# Fitting a minibinder to a Zixibacteria four-helix bundle

The starting design is a 67-residue minibinder that lays its first two helices, and the loop between them, against the helices of its target, a four-helix bundle protein from the candidate division Zixibacteria.

Target sequence: MNNEEKFGFEKLRVYQDSLSFSKQAYKLTKSFPKDELFSITSQLRRAALSICLNIAEGSSLTKTEFKNFLRRSRGSVYECVPILSLAFDNRYISENQFAELSNSCLKLAKSISALINSIK

Starting design: MSEEEEELIEMVADAIELFSSIEVALRFIKSLMKEYGFDVDEFDFDPDGNDKAELARKAIEFIRRQR

Folding the sequences together gives this model.
């Protein structure tokens, strides 16, 4: 049963949404100039992927530890915002793309906060 | 190889760099492959006695074989 619990964190809506956000970030950064591969591209991909990784890692731990990992995850959400802003300022992404991804960050942060608050 | 498969391989390689536990890495990588439509029950990896680099290598090999 322990290995069959592989779907525990997969059932969390916040995990599903954070994974979807990560996929969008990887797809978005494919169009960035190759000069950014080890700069803006890697920074956004790392920050985005860290959101779902922290949720997944924390989900198997104690309630106290899970809340700490959720706080780390939320920190990664907040890290994405200035990176997206820089990408927009450099014209790598459109105003609509920036608005959509920034709104996704806001929703993720709210969802993570709600989950933290729900854990006694 | 499709763009989605390339994307998945890039994410697997990047994710390995970020995990501290091979068991959590295995669960996450299976979850990721499942999201991309792979039958993860066909992916057999024993974390005992192996490292994260081997996990990444075998996962990428599995992805490429499922073309």
């Amino acid at each position: 049963m322990n290995n069959e619990e592989k779907f525990g964190f997969e059932k969390l809506r916040v995990y599903q949404d954070s994974l979807s956000f990560s996929k969008q970030a990887y797809k978005l950064t494919k169009s960035f100039p190759k000069d950014e591969l080890f700069s803006i591209t890697s920074q956004l991909r790392r920050a985005a992927l860290s959101i779902c990784l922290n949720i997944a890692e924390g989900s198997s731990l104690t309630k106290t530890e899970f809340k700490n990992f959720l706080r780390r995850s939320r920190g990664s959400v907040y890290e994405c915002v200035p990176i997206l802003s820089l990408a927009f300022d450099n014209r790598y992404i459109s105003e609509n793309q920036f608005a959509e991804l920034s709104n996704s960050c806001l929703k993720l942060a709210k969802s993570i906060s709600a989950l933290i608050n729900s854990i006694k | 190889m499709s763009e989605e498969e390339e994307e998945l391989i890039e994410m697997v390689a990047d994710a390995i760099e970020l995990f501290s536990s091979i068991e959590v890495a295995l669960r996450f990588i299976k979850s990721l492959m499942k999201e991309y439509g792979f039958d993860v029950d066909e992916f057999d990896f024993d974390p005992d006695g192996n490292d994260k680099a081997e996990l990444a290598r075998k996962a990428i090999e599995f992805i490429r074989r499922q073309r």

The binder's first helix runs past target Tyr26, Lys30 and Arg45, its loop meets target Leu53 and Glu57, and its second helix covers target Phe9, Tyr15, Leu19 and Lys23. All structures and binding effects here come from prediction, not measurement. Each round makes substitutions in the template, the best design so far, and is compared with it.

## Round 1

What happens with Asp14Glu, Phe28Tyr and Tyr36Lys? Binder Asp14 hydrogen-bonds to target Tyr26, Phe28 nestles among target Tyr15, Cys52 and Leu53, and Tyr36 lies against target Lys23.

The set is predicted to destabilize the complex greatly and is dropped. No reliable binding arrangement emerges, so new contacts cannot be read. A hydroxyl in a largely nonpolar pocket, or a lysine facing another lysine, could each be costly.

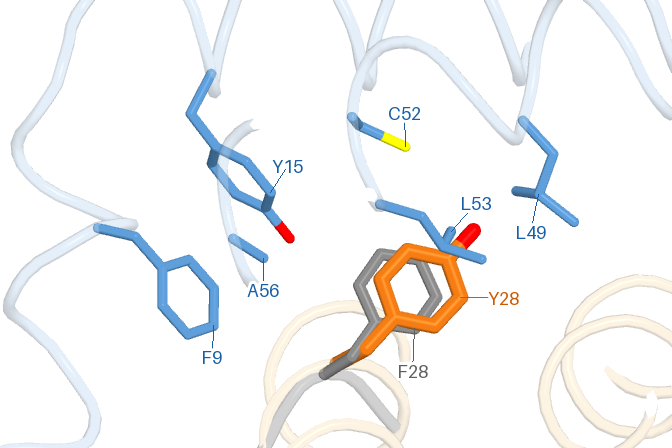
Phe28Tyr, with the variant overlaid on the earlier design's pose, is shown near target Tyr15, Cys52 and Leu53, with the old side chain gray, the new one orange and target residues blue. Throughout, dashed lines are the polar contacts of just the one model drawn; some don't hold up in repeat predictions, and the text doesn't count them.

## Round 2

How does the pair Glu6Gln and Asp14Ser fare? Binder Glu6 only grazes target Lys30, while Asp14 rests against target Tyr26 and hydrogen-bonds to it.

A large predicted loss leaves the template as it was. Gln6 just brushes target Tyr26, and Ser14 just brushes target Leu49. Binder Glu3 finds a salt bridge to target Lys30, but the hydrogen bond to Tyr26 is gone, a plausible part of the cost.

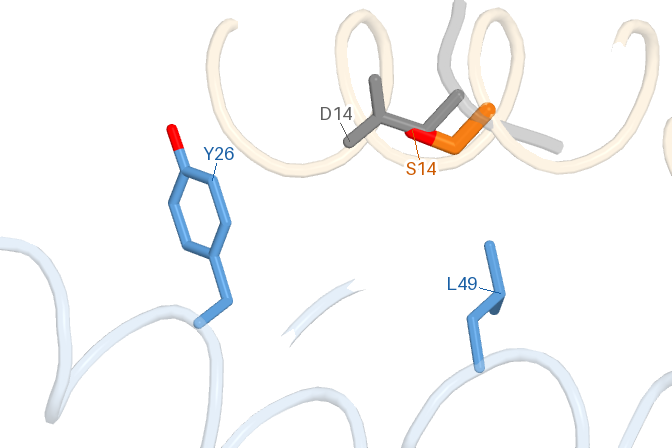
Asp14Ser is shown with target Tyr26 and Leu49.

## Round 3

What follows from Met11Ile and Ala15Val? Binder Met11 stretches across target Ser22, Lys23 and Tyr26, and Ala15 lightly touches target Leu49 and Leu53.

This variant comes out far behind in the prediction and is set aside, with no dependable model of its complex. Both new side chains branch next to the backbone, which suits helices less well and may crowd the interface.

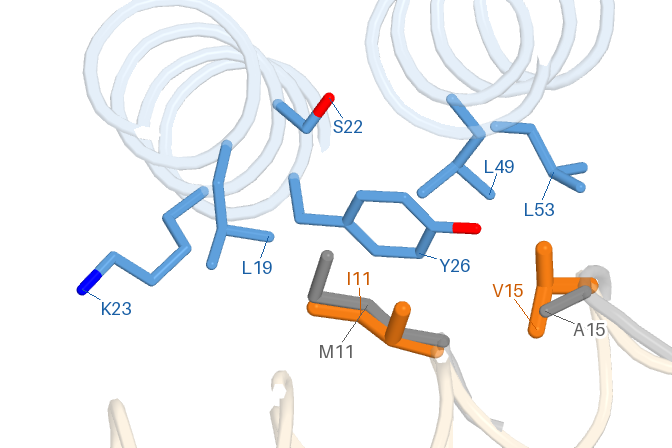
Met11Ile and Ala15Val are shown with target Ser22, Lys23, Tyr26, Leu49 and Leu53.

## Round 4

What does Asp14Ser do alone? It removes the binder carboxylate that accepts a hydrogen bond from target Tyr26.

The substitution is computed to be unfavorable and is not kept. Ser14 only skims target Tyr26 and Leu49, probably being too short to preserve the bond. The loss is smaller than in round 2, suggesting that Glu6Gln adds a cost in that pairing.

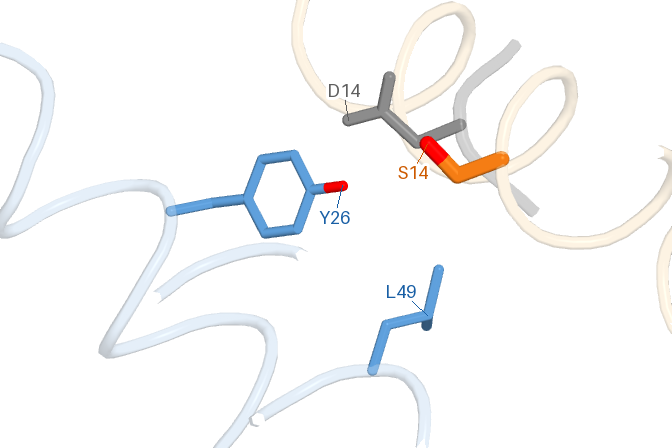
Asp14Ser is shown beside target Tyr26 and Leu49.

## Round 5

What is the effect of Phe19Leu? Binder Phe19 sits in the loop, its ring against target Leu53.

The result is a large predicted gain, and this design becomes the template. Binder Leu19 keeps the contact with target Leu53 and also reaches target Glu57. Binder Glu17 gains a salt bridge to target Arg46, though some contacts elsewhere fade. Shedding the rigid ring may let the loop settle more comfortably.

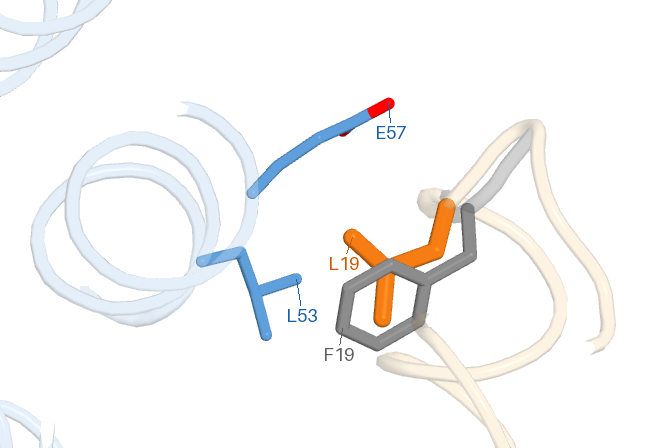
Phe19Leu is shown with target Leu53 and Glu57.

## Round 6

How do Glu7Lys, Glu10Asp and Asp14Asn play out? Binder Glu7 skims target Lys23, Tyr26 and Lys27. Binder Glu10 lies on target Tyr26 and forms salt bridges with target Lys30 and Arg45, while Asp14 hydrogen-bonds to Tyr26.

Together they are predicted to destabilize the complex strongly, so none is retained. Lys7 leans on target Tyr26, and both Asp10 and Asn14 hydrogen-bond to it. The shorter Asp10 keeps target Arg45 but loses Lys30. The helix also becomes less negative opposite a positive surface, a likely penalty.

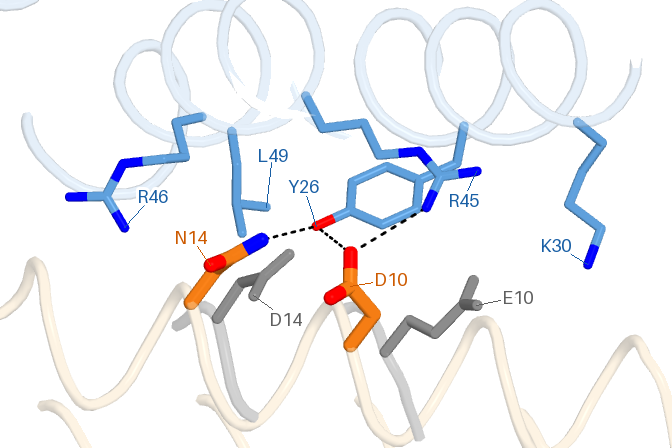
Glu10Asp and Asp14Asn are shown with target Tyr26, Lys30 and Arg45.

## Round 7

Where do Ala15Ile and Arg27Glu lead? In the template, binder Ala15 contacts target Leu53 and Arg27 contacts target Phe7.

The pair comes out behind in the prediction and is discarded. Both new residues keep those partners, but binder Leu19 and Ser20 lose a contact and a hydrogen bond, respectively, with target Glu57. Extra bulk at 15 may nudge the loop, or the new acid at 27 may sit poorly near target Glu10.

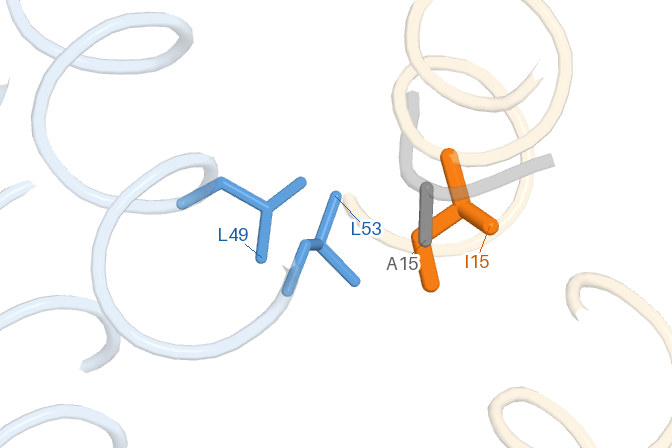
Ala15Ile is shown with target Leu49 and Leu53.

## Round 8

What comes of Glu35Leu and Tyr36Phe? Both binder positions face target Lys23 from the second helix, Glu35 through a salt bridge and Tyr36 through its ring.

The pair is predicted to stabilize the complex, and both substitutions enter the template. Leu35 lies against target Leu19 and Lys23, while Phe36 stays on Lys23. A lysine's long hydrocarbon stem offers nonpolar surface, and covering it along with a leucine may be worth more than an exposed salt bridge. The two contributions cannot be separated.

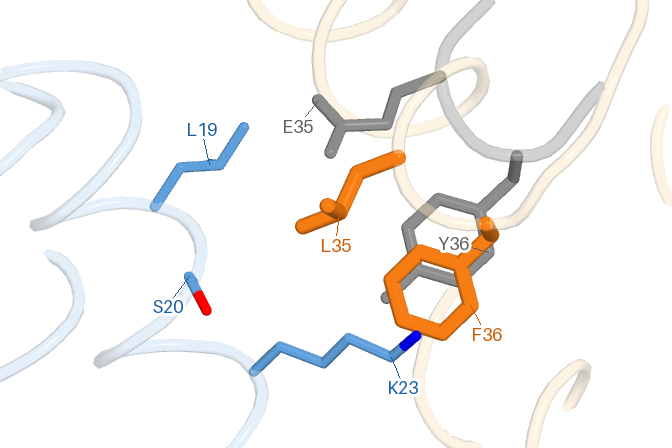
Glu35Leu and Tyr36Phe are shown with target Leu19 and Lys23.

## Round 9

How does the design respond to Glu4Asp, Glu7Val and Gln66Asn? Binder Glu4 grazes target Lys23, Glu7 rests on target Lys27 and Lys30, and Gln66, on the third helix, has no lasting target contact.

This trio comes out ahead in the prediction and is carried forward whole. Asp4 forms a salt bridge with target Lys27. Val7 touches both lysines and adds target Tyr26, while Asn66 stays clear. The new charge pair and the nonpolar cover on the ring are both plausible contributors.

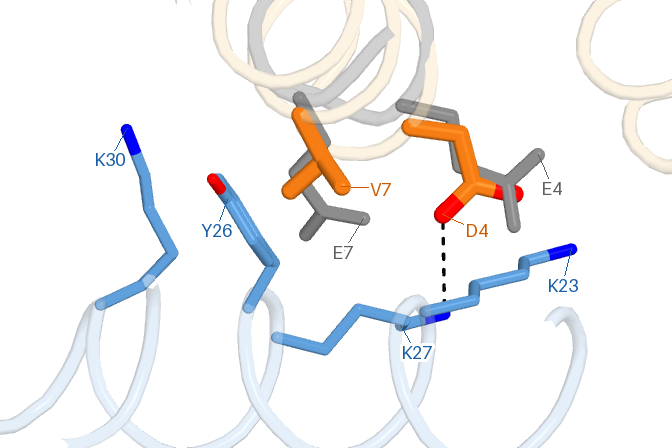
Glu7Val and Glu4Asp are shown with target Lys23, Tyr26, Lys27 and Lys30.

## Round 10

What does Glu42Gly do? Binder Glu42 lies in the loop after the second helix, without a stable target contact.

The prediction is essentially unchanged, and the template stands. Gly42 also stays off the target, which probably explains the indifference, although binder Ser21 picks up a backbone hydrogen bond to target Glu57.

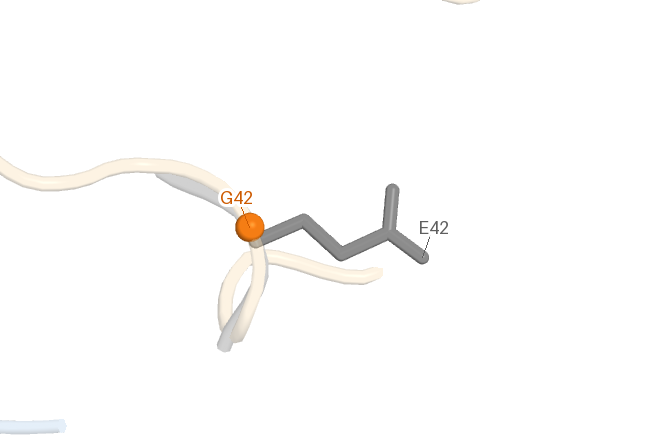
Glu42Gly is shown with no target residue close enough to draw.

## Round 11

What happens with Ser20Arg? Binder Ser20 hydrogen-bonds to target Glu57 through both its backbone and its side chain.

The substitution is computed to be about neutral and is not adopted. Arg20 keeps the backbone bond and lies along target Glu57, but forms no salt bridge despite the opposite charges. That contact may simply offset the lost side-chain bond.

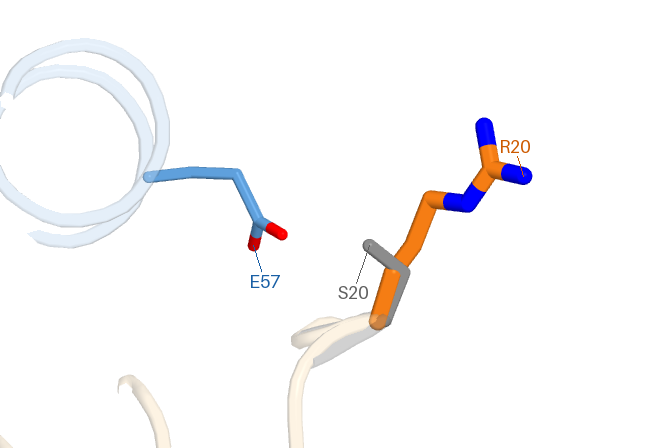
Ser20Arg is shown with target Glu57.

## Round 12

How does Ile9Glu fare? Binder Ile9 is on the first helix and makes no consistent contact with the target.

There is no clear predicted gain or loss, so isoleucine stays. Glu9 finds no partner either, and binder Glu3 newly touches target Lys30. Added negative charge seems to do little at a position that does not engage the target.

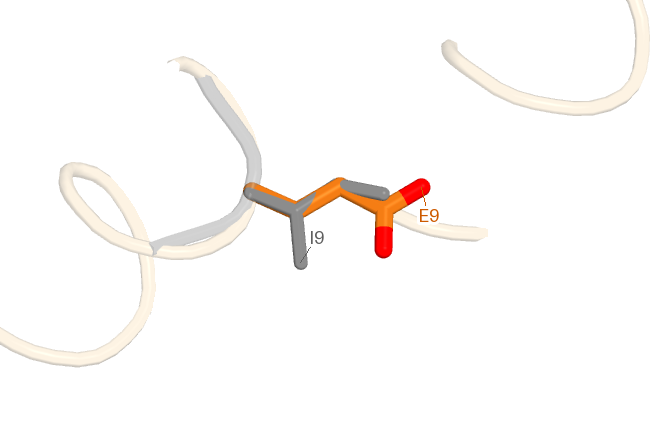
Ile9Glu is shown with no target residue near enough to appear.

## Round 13

What results from Val7Leu, Glu10Gln and Ser31Tyr? Binder Val7 touches target Tyr26, Lys27 and Lys30. Binder Glu10 pairs with target Lys30 and Arg45, and Ser31 hydrogen-bonds to target Tyr15.

The set is computed to be highly unfavorable and is abandoned. Leu7 loses target Lys30, and Gln10 trades its salt bridges for a hydrogen bond to target Arg45. Tyr31 lies against target Glu10 and Tyr15 without the serine's bond. Lost charge pairing and crowding at 31 could both matter.

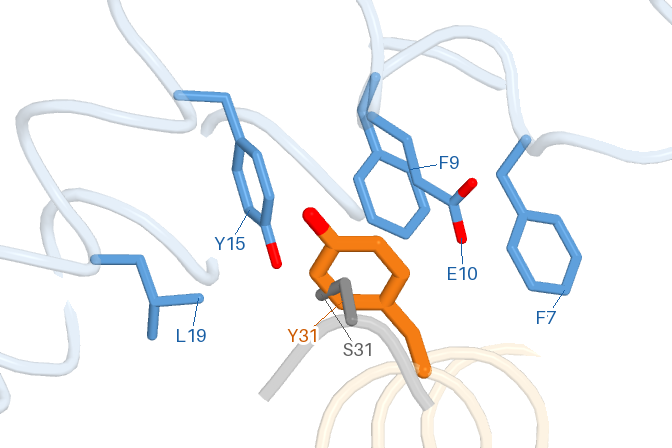
Ser31Tyr is shown with target Phe9, Glu10 and Tyr15.

## Round 14

What about Glu6Asp, Ser20Lys and Phe36Leu? Binder Glu6 now has a salt bridge with target Lys30, Ser20 hydrogen-bonds to target Glu57, and Phe36 covers target Lys23.

A predicted loss keeps these out of the template. Asp6 hardly reaches target Lys30, Lys20 retains only the backbone bond to Glu57, and Leu36 still contacts Lys23. Several small concessions may add up, though no single cause is isolated.

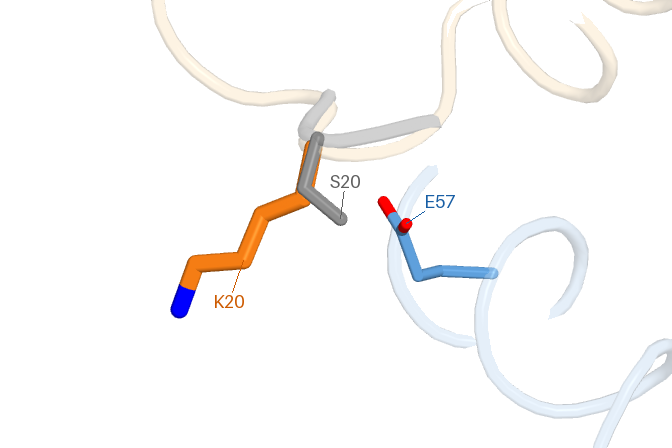
Ser20Lys is shown with target Glu57.

## Round 15

What does Ser31Met do on its own? Binder Ser31 sits against target Tyr15 and hydrogen-bonds to it.

This one substitution is predicted to destabilize the complex severely, and serine is retained. Met31 contacts target Glu10 and Tyr15 but loses the hydrogen bond, just as tyrosine does in round 13. The site appears to suit a small polar group better than added bulk.

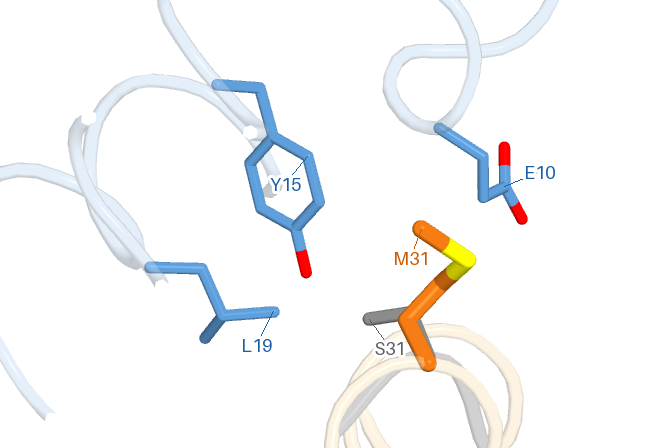
Ser31Met is shown with target Glu10, Tyr15 and Leu19.

## Round 16

How do Glu6Gln, Leu19Lys and Ser21Lys work out? Binder Glu6 pairs with target Lys30, binder Leu19 touches target Leu53 and Glu57, and Ser21 grazes Glu57.

The variant comes out about level in the prediction, leaving the template unchanged. Gln6 loses the salt bridge and Lys19 has no persistent contact. The backbone bond to target Glu57 passes from binder Ser20 to Lys21, while binder Leu18 and Phe28 gain target Leu49. These shifts may compensate. They also suggest that round 5 owes more to removing phenylalanine than to leucine's own contacts.

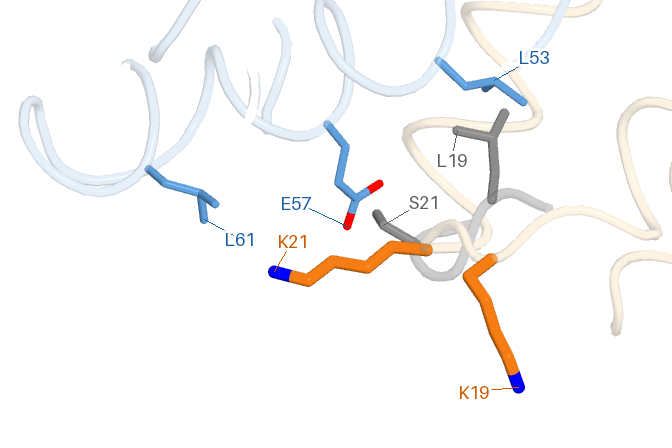
Ser21Lys and Leu19Lys are shown with target Leu53, Glu57 and Leu61.

## Round 17

What follows from Glu6Asn, Phe28Leu and Leu32Arg? Binder Glu6 pairs with target Lys30, Phe28 sits among target Tyr15, Leu19, Cys52 and Leu53, and Leu32 rests on target Leu19.

The predicted loss is large, and all three are dropped. The binder cannot be placed with any certainty. Shrinking the ring and putting a charge against a leucine are likelier culprits than Asn6, since round 16 tolerates losing that salt bridge.

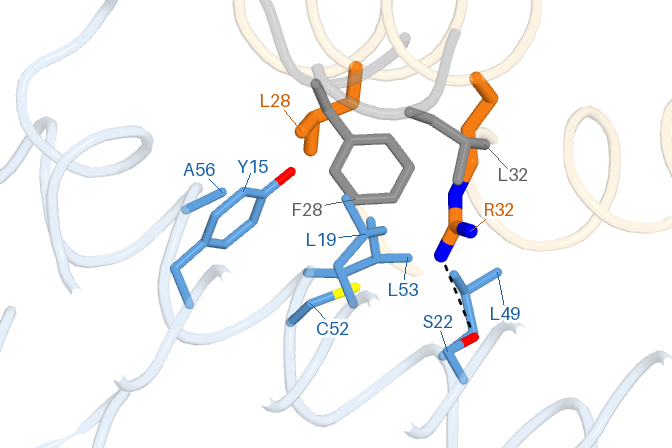
Phe28Leu and Leu32Arg are shown with target Tyr15, Leu19, Cys52 and Leu53.

## Round 18

What is the effect of Glu10Tyr, Leu19Tyr and Arg27Ser? Binder Glu10 pairs with target Lys30 and Arg45, and binder Leu19 touches target Leu53 and Glu57. Arg27 lies on target Phe9 and forms a salt bridge with target Glu10.

The combination falls far behind in the prediction and is not kept. Tyr10 contacts only target Tyr26, and Ser27 only target Phe9. Tyr19 rests on target Leu53 and hydrogen-bonds to its backbone. That new bond probably cannot repay salt bridges lost from both helices, and the returning ring at 19 may cost something too.

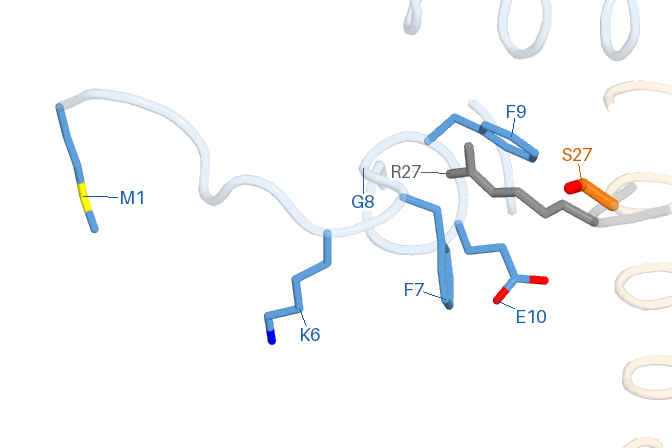
Arg27Ser is shown with target Phe7, Phe9 and Glu10.

## Round 19

Where do Ala15Tyr, Ser20His and Phe36Gln lead? Binder Ala15 touches target Leu53, Ser20 hydrogen-bonds to target Glu57, and Phe36 lies on target Lys23.

These are computed to be strongly unfavorable, and the template holds. Gln36 keeps target Lys23 and hydrogen-bonds to it, but Tyr15 merely brushes target Leu49 and His20 loses the bonds to Glu57. A large ring at 15 may fail to fit and displace the loop.

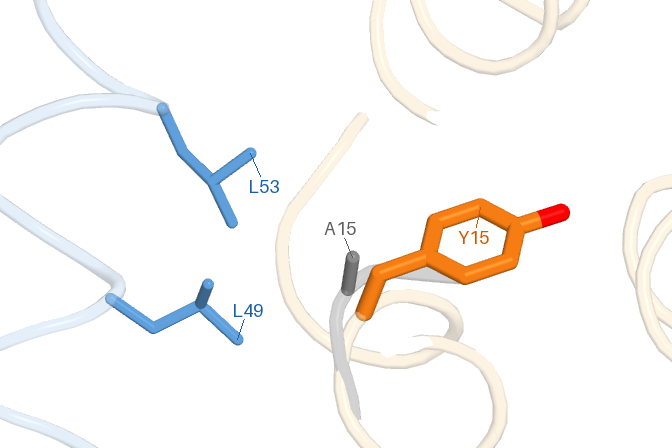
Ala15Tyr is shown with target Leu49 and Leu53.

## The resulting design

The best design is the template from round 9, carrying Glu4Asp, Glu7Val, Phe19Leu, Glu35Leu, Tyr36Phe and Gln66Asn. It comes out far ahead of the start in the prediction, with a confidently modelled interface.

Final design: MSEDEEVLIEMVADAIELLSSIEVALRFIKSLMKLFGFDVDEFDFDPDGNDKAELARKAIEFIRRNR

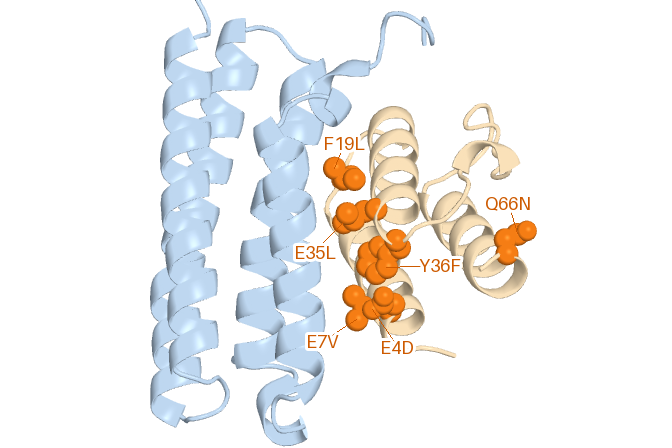
The whole final complex is shown with the target pale blue, the binder pale orange and side chains that differ from the start as orange spheres.

## What this target wants

Along the binder's first helix, the predictions favor acids facing target Lys27, Lys30 and Arg45, with nonpolar Val7 and Met11 against target Tyr26. Asp14 supplies a hydrogen bond to that tyrosine, which serine cannot match. Every variant that replaces binder Glu10 or enlarges Ala15 is a predicted loss, though always alongside other substitutions.

In the loop, they favor leucine over phenylalanine at binder position 19 and a backbone hydrogen bond to target Glu57, with some freedom in the side chains.

On the second helix, they favor Phe28 in the pocket by target Tyr15, Cys52 and Leu53, and nonpolar residues at 32, 35 and 36 over target Leu19 and Lys23. Arg27 pairs with target Glu10, and small, polar Ser31 bonds to target Tyr15. Of these, only position 31 is tested alone.

The predictions argue most directly against bulk at 31, phenylalanine at 19 and serine at 14, and more tentatively against stripping charge from the first helix's binding face or disturbing the nonpolar patch around Phe28.